Scientist: This site on a cupin type-2 domain-containing protein from Thermotogae is mostly loops, rich in acidic side chains, with a few lysines and a short run of isoleucines. How does an antibody grip a surface so well suited to water?

The target sequence is: MIISKPEKVEPIIIDDGKIEKRILIGSKDGAKNFVMRLFKLKPGANTPYHTHDWEHEIFVLKGKIQVVSKDNKTDVTAGTFIFVKPNEEHQFVNVGNEDAEFICVIPYIEGNE

The starting antibody Fv is: VH: QVQLQQSGAELVKPGASVKLSCKASGYSFTKGTMYWVKQRPGQGLEWIGEIYLNNSKTNFNEKFKSKATLTVDKSSSTAYMQLSSLTSEDSAVYYCTRRYRRIYWGQGTLVTVSA VL: DIQMTQSPASLSVSVGETVTITCRASENIANEIAWYQQKQGKSPQLLVYAASTLKDGVPSRFSGSGSGTQYSLKINSLQSEDFGSYYCQHFYVTPQTFGGGTKLEIK

This is the structural model for those sequences.
Amino acid sequence: MIISKPEKVEPIIIDDGKIEKRILIGSKDGAKNFVMRLFKLKPGANTPYHTHDWEHEIFVLKGKIQVVSKDNKTDVTAGTFIFVKPNEEHQFVNVGNEDAEFICVIPYIEGNE
Amino acid sequence: QVQLQQSGAELVKPGASVKLSCKASGYSFTKGTMYWVKQRPGQGLEWIGEIYLNNSKTNFNEKFKSKATLTVDKSSSTAYMQLSSLTSEDSAVYYCTRRYRRIYWGQGTLVTVSA
Amino acid sequence: DIQMTQSPASLSVSVGETVTITCRASENIANEIAWYQQKQGKSPQLLVYAASTLKDGVPSRFSGSGSGTQYSLKINSLQSEDFGSYYCQHFYVTPQTFGGGTKLEIK
Repeated sequence: MIISKPEKVEPIIIDDGKIEKRILIGSKDGAKNFVMRLFKLKPGANTPYHTHDWEHEIFVLKGKIQVVSKDNKTDVTAGTFIFVKPNEEHQFVNVGNEDAEFICVIPYIEGNE
Repeated sequence: QVQLQQSGAELVKPGASVKLSCKASGYSFTKGTMYWVKQRPGQGLEWIGEIYLNNSKTNFNEKFKSKATLTVDKSSSTAYMQLSSLTSEDSAVYYCTRRYRRIYWGQGTLVTVSA
Repeated sequence: DIQMTQSPASLSVSVGETVTITCRASENIANEIAWYQQKQGKSPQLLVYAASTLKDGVPSRFSGSGSGTQYSLKINSLQSEDFGSYYCQHFYVTPQTFGGGTKLEIK
């Protein structure tokens, strides 16, 4: 059993510090089905606009996130859950003035965590 | 356990087309992405493009966009790559690679373009 | 497109030596990189993914490291079965390009 806090997990620093990604639970911990990530986005930061063959299950913890898809942009705040289906184009943008945070769960995938 | 069985070696003439196959077994074919990779003799690996197995959406390396056509046949669990307007530069081993949870590679198909 | 610059292109080393192979990405790839071993006449075999996660069954003498744009594969105490070619590949965005490869020859 692992019980811990995000600050004990070393972040992966992306986009010159504009994005922090923490693998809270992943393959290194013996997880073989799911990977739990925590993302922290500074104001104006965005994830890549992309698609892939697996889903995201997301819960917004803090701040204001614009969810960008092929035909839509939707602003959401803390307490919102988001399901990104496999093969849906998506990007998340911090459109607020404070750090935004969300939990993102994906399947176990060799090559991506 | 996923297995990817590729079609046999091809000897073809310049200007012709060839269609390579990659048959999947051991898991549901309709999930994940099939990638294709080129390797010329003594050379490195080049990512050609991918096809989503559920809806046939494709993404290509721009270098190969006019050279390669990717398709799938769900009923036979087989992915295909057609290479058109063959030249000697197309002589290579071609791999199919599937990524769903794990990365799986086919055994490769040698294509030789010779006059 | 993200370019992967792999070095060295070839190495001639003895059994028991330690080898480090590097890949530089033209853009940050957020640790979404894999390393492969390819024996002559065979398809590539996955060694390491997510920059540092060793695939089950791969000997512990192999390890991956790095972040951002700089990544390495290290082989401690090289064995005779380790000769072949090594490649990195990123999975950050499409196209998911490979490094140019490293041919590892045993002296």

Colleague: It has to replace the hydrogen bonds that polar groups give up on burial. All the structures and binding effects we discuss are predicted by computation, and none is measured. Numbering runs sequentially along each chain, without an antibody scheme.

Scientist: Take light-chain D56Y first. Asp56 forms a salt bridge with target Lys32.

Colleague: That change is predicted to weaken binding. Tyr56 finds no lasting partner, so losing the charge pair is the likely cost. Asp56 stays.

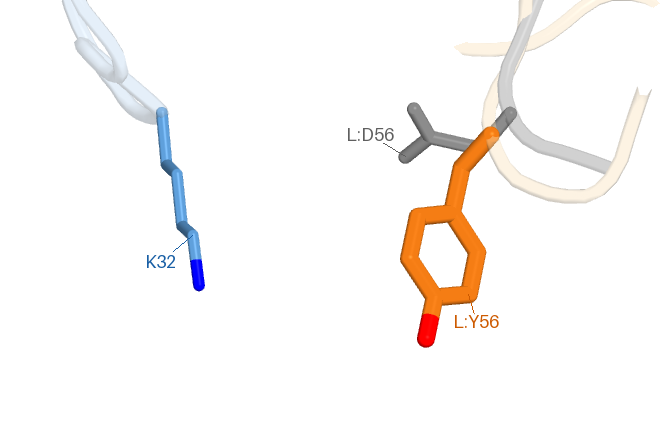
Light-chain D56Y is shown near target Lys32, with the old side chain gray, the new one orange and target residues blue. These views use one predicted model apiece and draw its polar contacts as dashes; the description keeps to bonds found in a majority of the models.

Scientist: What about light-chain I33R? Ile33 only grazes target Gly111.

Colleague: The calculation disfavors it, and it is dropped. Arg33 also just grazes Gly111. Light-chain Asn31 gains a hydrogen bond to target Lys21, but light-chain Phe91 loses its backbone bond to target Asn112, suggesting that arginine disturbs nearby loops.

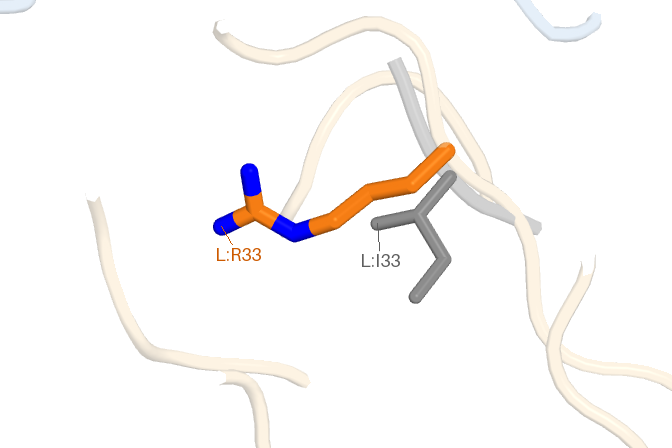
Light-chain I33R is shown with no target residue close enough to draw.

Scientist: Suppose heavy-chain G32D comes with light-chain Y49I/F91Y. On the target, Gly32 brushes Asp53, Tyr49 contacts Ser27, Tyr108 and Glu110, and Phe91 meets Gly111 and Asn112.

Colleague: This design is strongly disfavored by the calculation. No reliable bound arrangement emerges, so no single change can be blamed. The starting design stands.

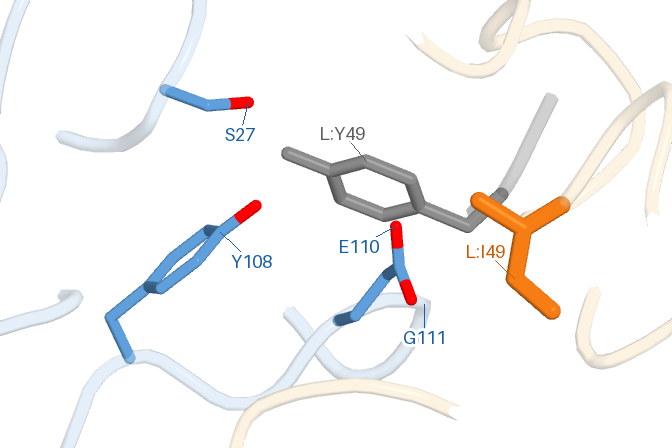
Light-chain Y49I is shown with target Ser27, Tyr108, Glu110 and Gly111.

Scientist: And heavy-chain N55D with light-chain I29K/V93E? Asn55 skims target Asn87, Ile29 has no regular contact, and Val93 skims target Pro48.

Colleague: Binding is predicted to weaken, so none is kept. The modelled complex is too uncertain to say which new charge matters.

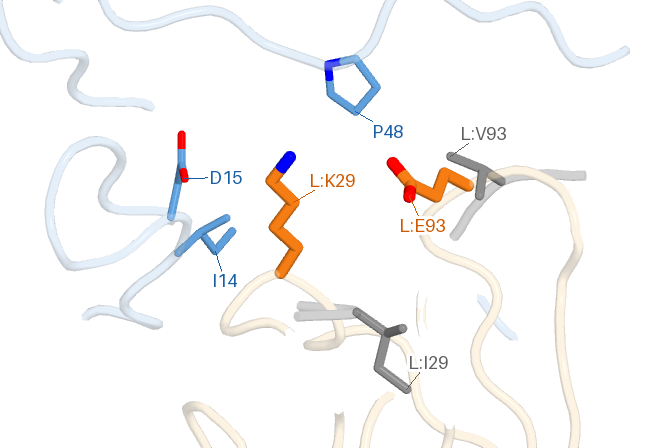
Light-chain I29K/V93E is shown with target Ile14, Asp15 and Pro48.

Scientist: Light-chain Ala50, in CDR-L2, rests against target Glu113. What does A50N do?

Colleague: It is predicted to strengthen binding greatly, making this the best design so far. Asn50 keeps that packing and hydrogen bonds to target Ser27, Glu113 and the backbone of Gly111 and Asn112. An amide both donates and accepts hydrogen bonds, which probably suits the exposed polar groups of the target's C-terminal tail.

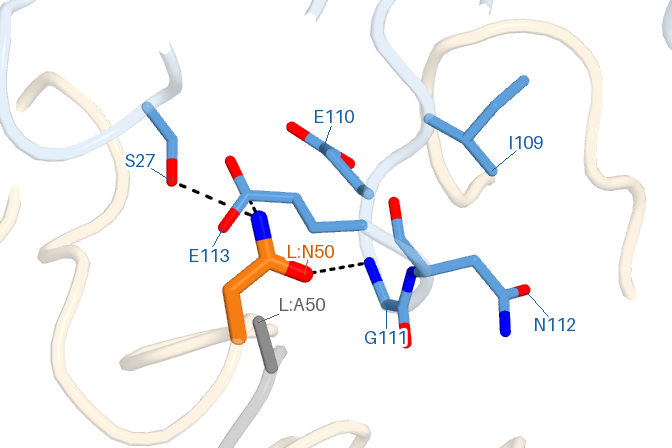
Light-chain A50N is shown with target Ser27 and Ile109 through Glu113.

Scientist: On that background, consider light-chain A30V. Ala30 lies against target Ile14.

Colleague: Predicted binding is about the same, and the change is not adopted. Val30 reaches both target Ile12 and Ile14, but light-chain Asn31 loses Ile12, so one contact may simply replace another.

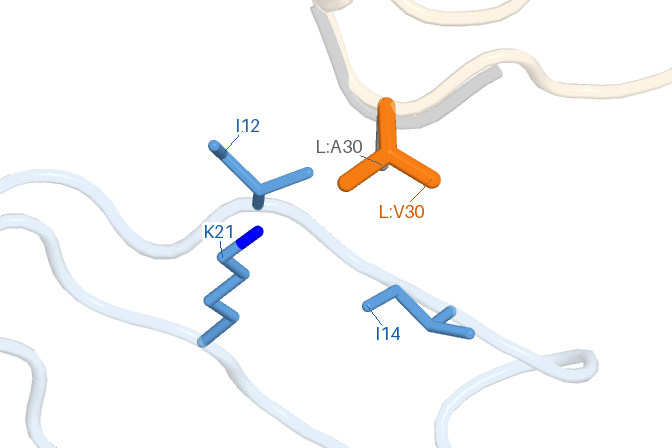
Light-chain A30V is shown with target Ile12, Ile14 and Lys21.

Scientist: How about heavy-chain K31R, in CDR-H1? Lys31 has no persistent target contact.

Colleague: The calculation is essentially indifferent, so Lys31 stays. Arg31 forms salt bridges with target Asp53 and Glu55 and bonds to the Asp53 backbone, while heavy-chain Asn54 loses its hydrogen bond to target Asn87. That loss and the cost of shedding water may cancel the gains.

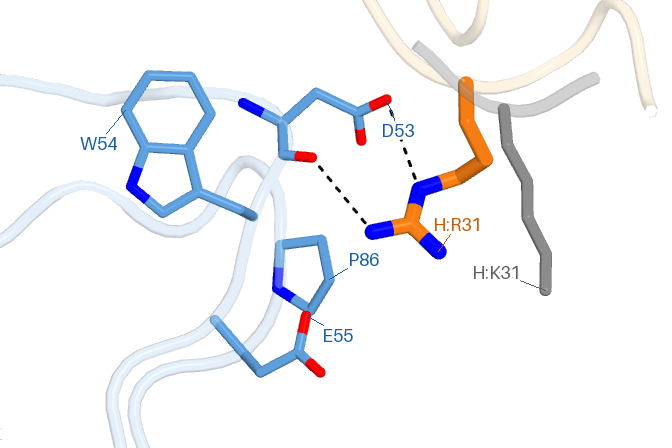
Heavy-chain K31R is shown with target Asp53, Trp54, Glu55 and Pro86.

Scientist: Now combine heavy-chain Y52N with light-chain A30V/Y49A. On the target, Tyr52 contacts Thr51, His52 and Asn87, Ala30 touches Ile14, and Tyr49 bonds to Tyr108 and lies against it and Glu110.

Colleague: The combination is favored by the calculation and becomes the best design so far. Asn52 hydrogen bonds to Asn87, Val30 covers Ile12 and Ile14, and Ala49 still touches Glu110. Heavy-chain Arg99 now meets target Ile109, and heavy-chain Arg101 pairs with target Glu55. Removing bulky rings may let CDR-H3 settle closer. A30V was neutral alone, but the credit here cannot be divided.

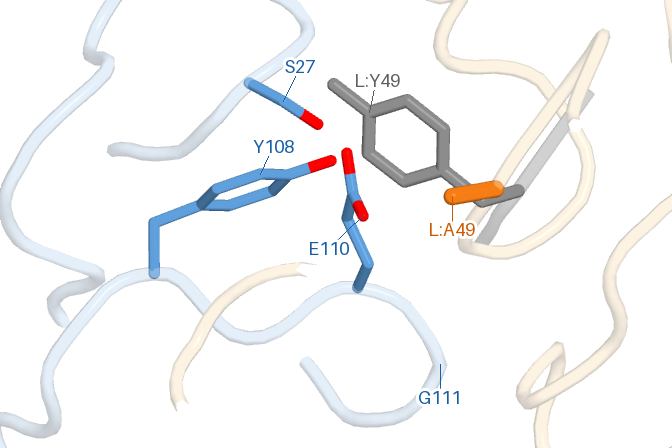
Light-chain Y49A is shown with target Ser27, Tyr108, Glu110 and Gly111.

Scientist: Heavy-chain Ser56, in CDR-H2, has no stable target partner. What happens with S56G?

Colleague: Predicted binding hardly moves. Gly56 has no partner either, which probably explains it, and serine is retained.

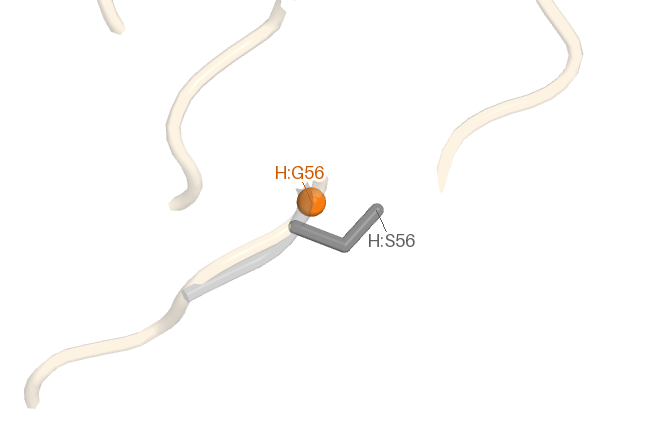
Heavy-chain S56G is shown with no target residue close enough to draw.

Scientist: And heavy-chain R102G, in CDR-H3? Arg102 lies against target Tyr108 and Glu110, forming a salt bridge with the latter.

Colleague: It is predicted to weaken binding sharply and is discarded. Gly102 scarcely reaches Glu110, and neighboring Arg101 loses its contacts with target Glu55, Pro107 and the Glu110 backbone. Glycine probably loosens the loop as well as removing a long, charged side chain.

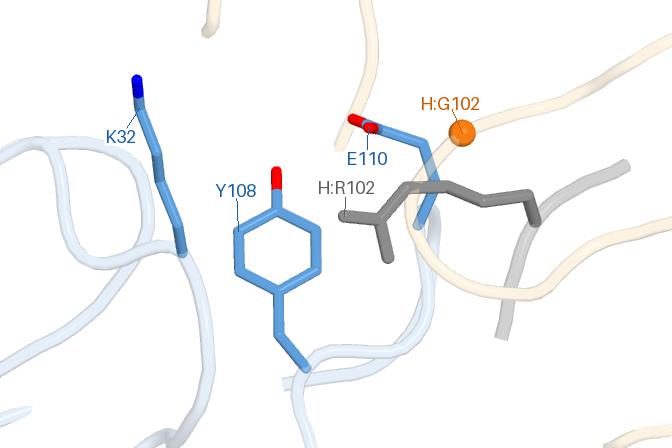
Heavy-chain R102G is shown with target Lys32, Tyr108 and Glu110.

Scientist: What of light-chain V30D, where valine sits on target Ile12 and Ile14?

Colleague: The calculation strongly disfavors it, so Val30 remains. Asp30 pairs with target Lys21, but light-chain Glu32 loses its own bridge to that lysine, and light-chain Asn28 loses its bond to the target Ile13 backbone. The design seems to surrender hydrophobic packing merely to relocate a salt bridge.

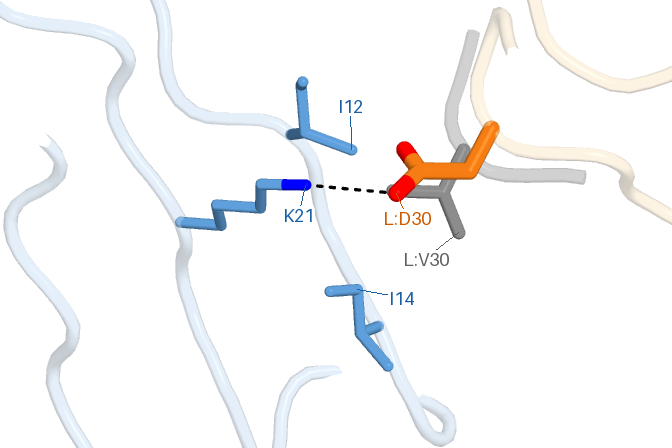
Light-chain V30D is shown with target Ile12, Ile14 and Lys21.

Scientist: Consider light-chain A49Y/N50A/T94Y. Ala49 touches target Glu110, Asn50 now bonds to the target backbone at Ile109, Gly111 and Asn112, and Thr94 has no regular contact.

Colleague: Much weaker binding is predicted, and the set is dropped. Tyr49 bonds to target Ser27 and Tyr108, Ala50 touches only target Glu113, and Tyr94 finds no partner. Heavy-chain Arg99 and Arg101 lose target Ile109 and Glu55, respectively. Losing the amide plausibly contributes, though this design does not isolate it.

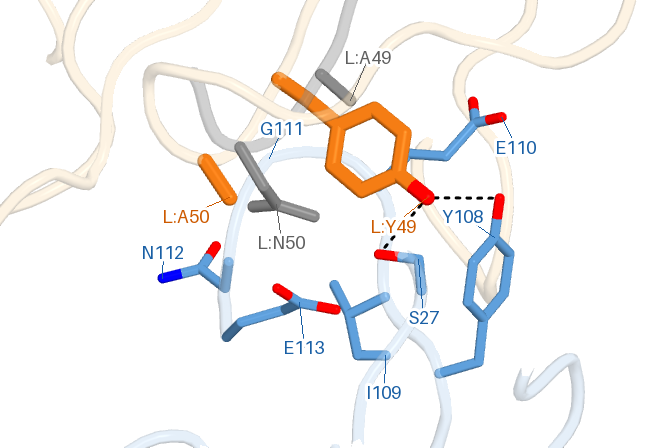
Light-chain A49Y/N50A is shown with target Ser27 and Tyr108 through Glu113.

Scientist: Heavy-chain Tyr100 makes no sustained target contact. How does Y100A fare?

Colleague: It is heavily disfavored by the calculation, so Tyr100 stays. Ala100 brushes target Asp53 and Ile109, and heavy-chain Arg99 loses its packing against Ile109. Those contacts hardly explain so large an effect; the ring may support the shape of CDR-H3.

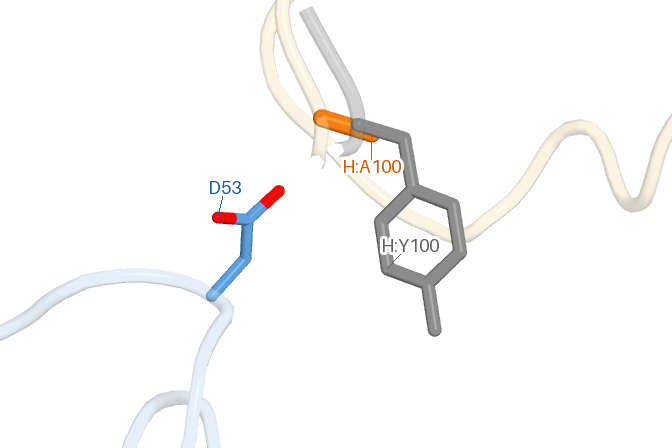
Heavy-chain Y100A is shown with target Asp53.

Scientist: Next door is heavy-chain R99N. Arg99 touches target Ile109 and hydrogen bonds to target Asn112 and the Glu110 backbone.

Colleague: This is predicted to weaken binding and is not kept. Asn99 holds only the Glu110 backbone bond, probably being too short to span the other partners.

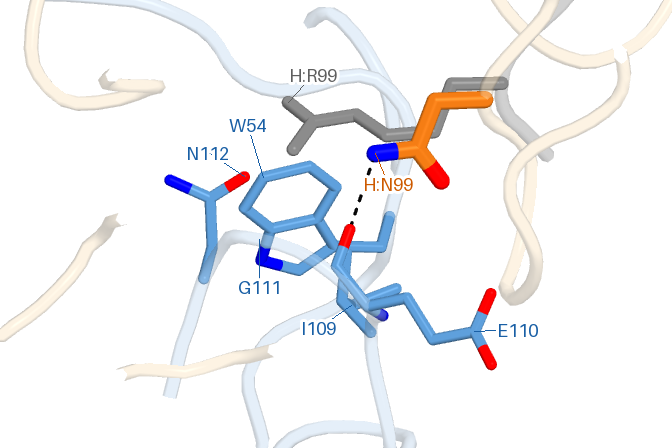
Heavy-chain R99N is shown with target Trp54 and Ile109 through Asn112.

Scientist: What about light-chain F91Y alone? Phe91 rests on target Gly111, and its backbone bonds to target Asn112.

Colleague: The calculation disfavors it strongly, and Phe91 stays. With no dependable model of the complex, the reason is a guess: there may be no room or partner for the added hydroxyl.

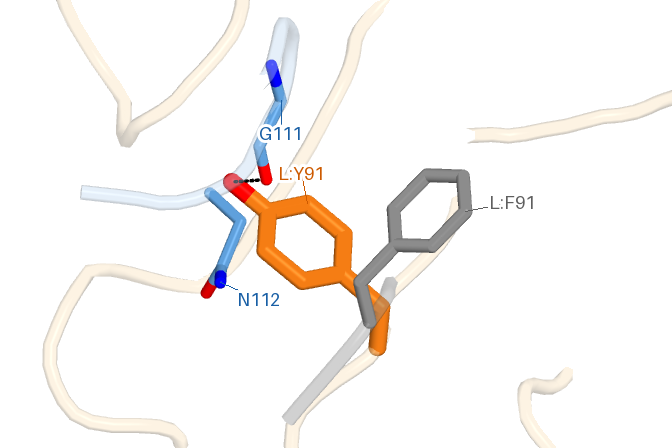
Light-chain F91Y is shown with target Gly111 and Asn112.

Scientist: Suppose heavy-chain Y100A/R102G joins light-chain N50A. Tyr100 has no lasting contact, Arg102 meets target Tyr108 and Glu110, and Asn50 bonds to the tail's backbone.

Colleague: Binding is predicted to weaken greatly, so all are set aside. Ala100 gains a backbone bond to target Glu110, but heavy-chain Arg101 loses its own and shifts toward target Lys32 and Asn33. Gly102 and Ala50 only graze the tail. The rearranged contacts apparently cannot replace the missing side chains.

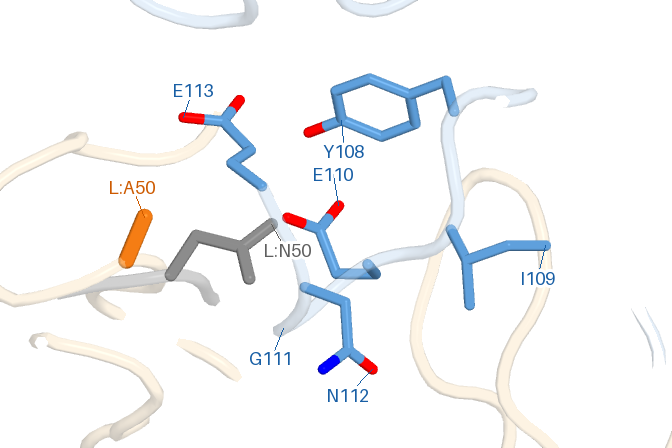
Light-chain N50A is shown with target Tyr108 through Glu113.

Scientist: And heavy-chain T33I with light-chain E32Y/A49G? On the target, Thr33 hydrogen bonds to Asp53, Glu32 pairs with Lys21 and bonds to Asn112, and Ala49 touches Glu110.

Colleague: That design is strongly disfavored by the calculation and goes no further. Ile33 loses the Asp53 bonds, Tyr32 still touches Asn112 but offers Lys21 only a hydrogen bond, and Gly49 just skims target Gly111. Heavy-chain Arg99 and Arg101 lose polar contacts too. These losses probably add up, though their shares are unknown.

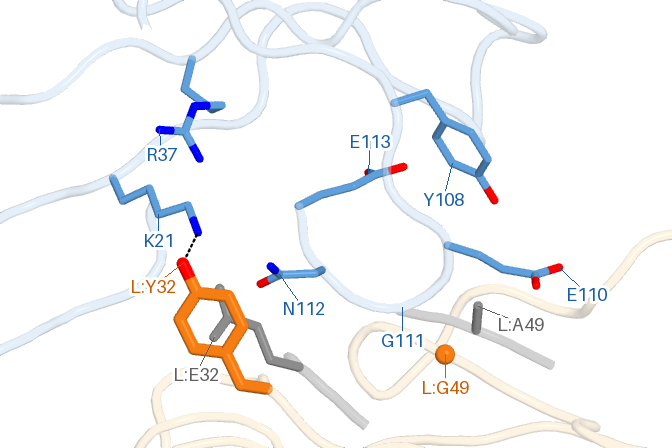
Light-chain E32Y/A49G is shown with target residues including Lys21, Glu110, Gly111 and Asn112.

Scientist: Light-chain Ala51, in CDR-L2, has no consistent target contact. What does A51L do?

Colleague: It is predicted to strengthen binding and is carried forward. Leu51 has no consistent contact either, but light-chain Glu32 gains a bond to the target Glu113 backbone, and light-chain Lys55 settles against target Glu110. The effect seems indirect, perhaps through the positioning of nearby loops.

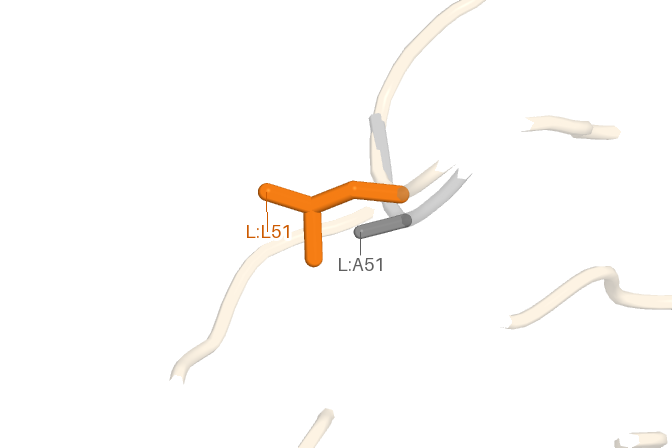
Light-chain A51L is shown with no target residue close enough to draw.

Scientist: Which design is best overall?

Colleague: The one carrying heavy-chain Y52N and light-chain A30V/Y49A/A50N/A51L. It is predicted to bind far more strongly than the start, with a confidently modelled interface.

Its sequence is: VH: QVQLQQSGAELVKPGASVKLSCKASGYSFTKGTMYWVKQRPGQGLEWIGEINLNNSKTNFNEKFKSKATLTVDKSSSTAYMQLSSLTSEDSAVYYCTRRYRRIYWGQGTLVTVSA VL: DIQMTQSPASLSVSVGETVTITCRASENIVNEIAWYQQKQGKSPQLLVANLSTLKDGVPSRFSGSGSGTQYSLKINSLQSEDFGSYYCQHFYVTPQTFGGGTKLEIK

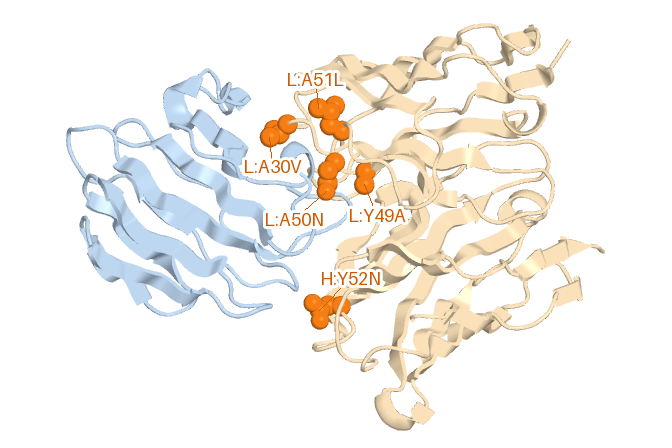
The whole final complex is shown with the target pale blue, the binder pale orange and side chains that differ from the start as orange spheres.

Scientist: So what does this target want from a binder?

Colleague: The predictions favor gripping its tail, Tyr108 through Glu113, with both chains. On the light chain, that means an amide at Asn50 to bond to the target backbone, an unhydroxylated ring at Phe91 against Gly111, and positive Lys55 beside Glu110. On the heavy chain, long, basic Arg99 and Arg102 line the tail, while Arg101 and Ile103 bond to it through their backbones.

Around that core, the favored designs put nonpolar light-chain Val30 on target Ile12 and Ile14, and acidic light-chain Glu32 and Asp56 opposite target Lys21 and Lys32. Small, polar heavy-chain Thr33 and Asn52 meet target Asp53 and Asn87, though Asn52 and the small light-chain Ala49 are supported only as part of a combination. Bulk at heavy-chain Tyr100 and light-chain Leu51 is favored even without direct contact.

The calculations argue against trimming those CDR-H3 side chains at positions 99, 100 and 102, adding a hydroxyl at light-chain 91, or placing aspartate at light-chain 30 or arginine at light-chain 33. A new salt bridge brings no predicted gain in the single changes where it comes at the expense of existing contacts.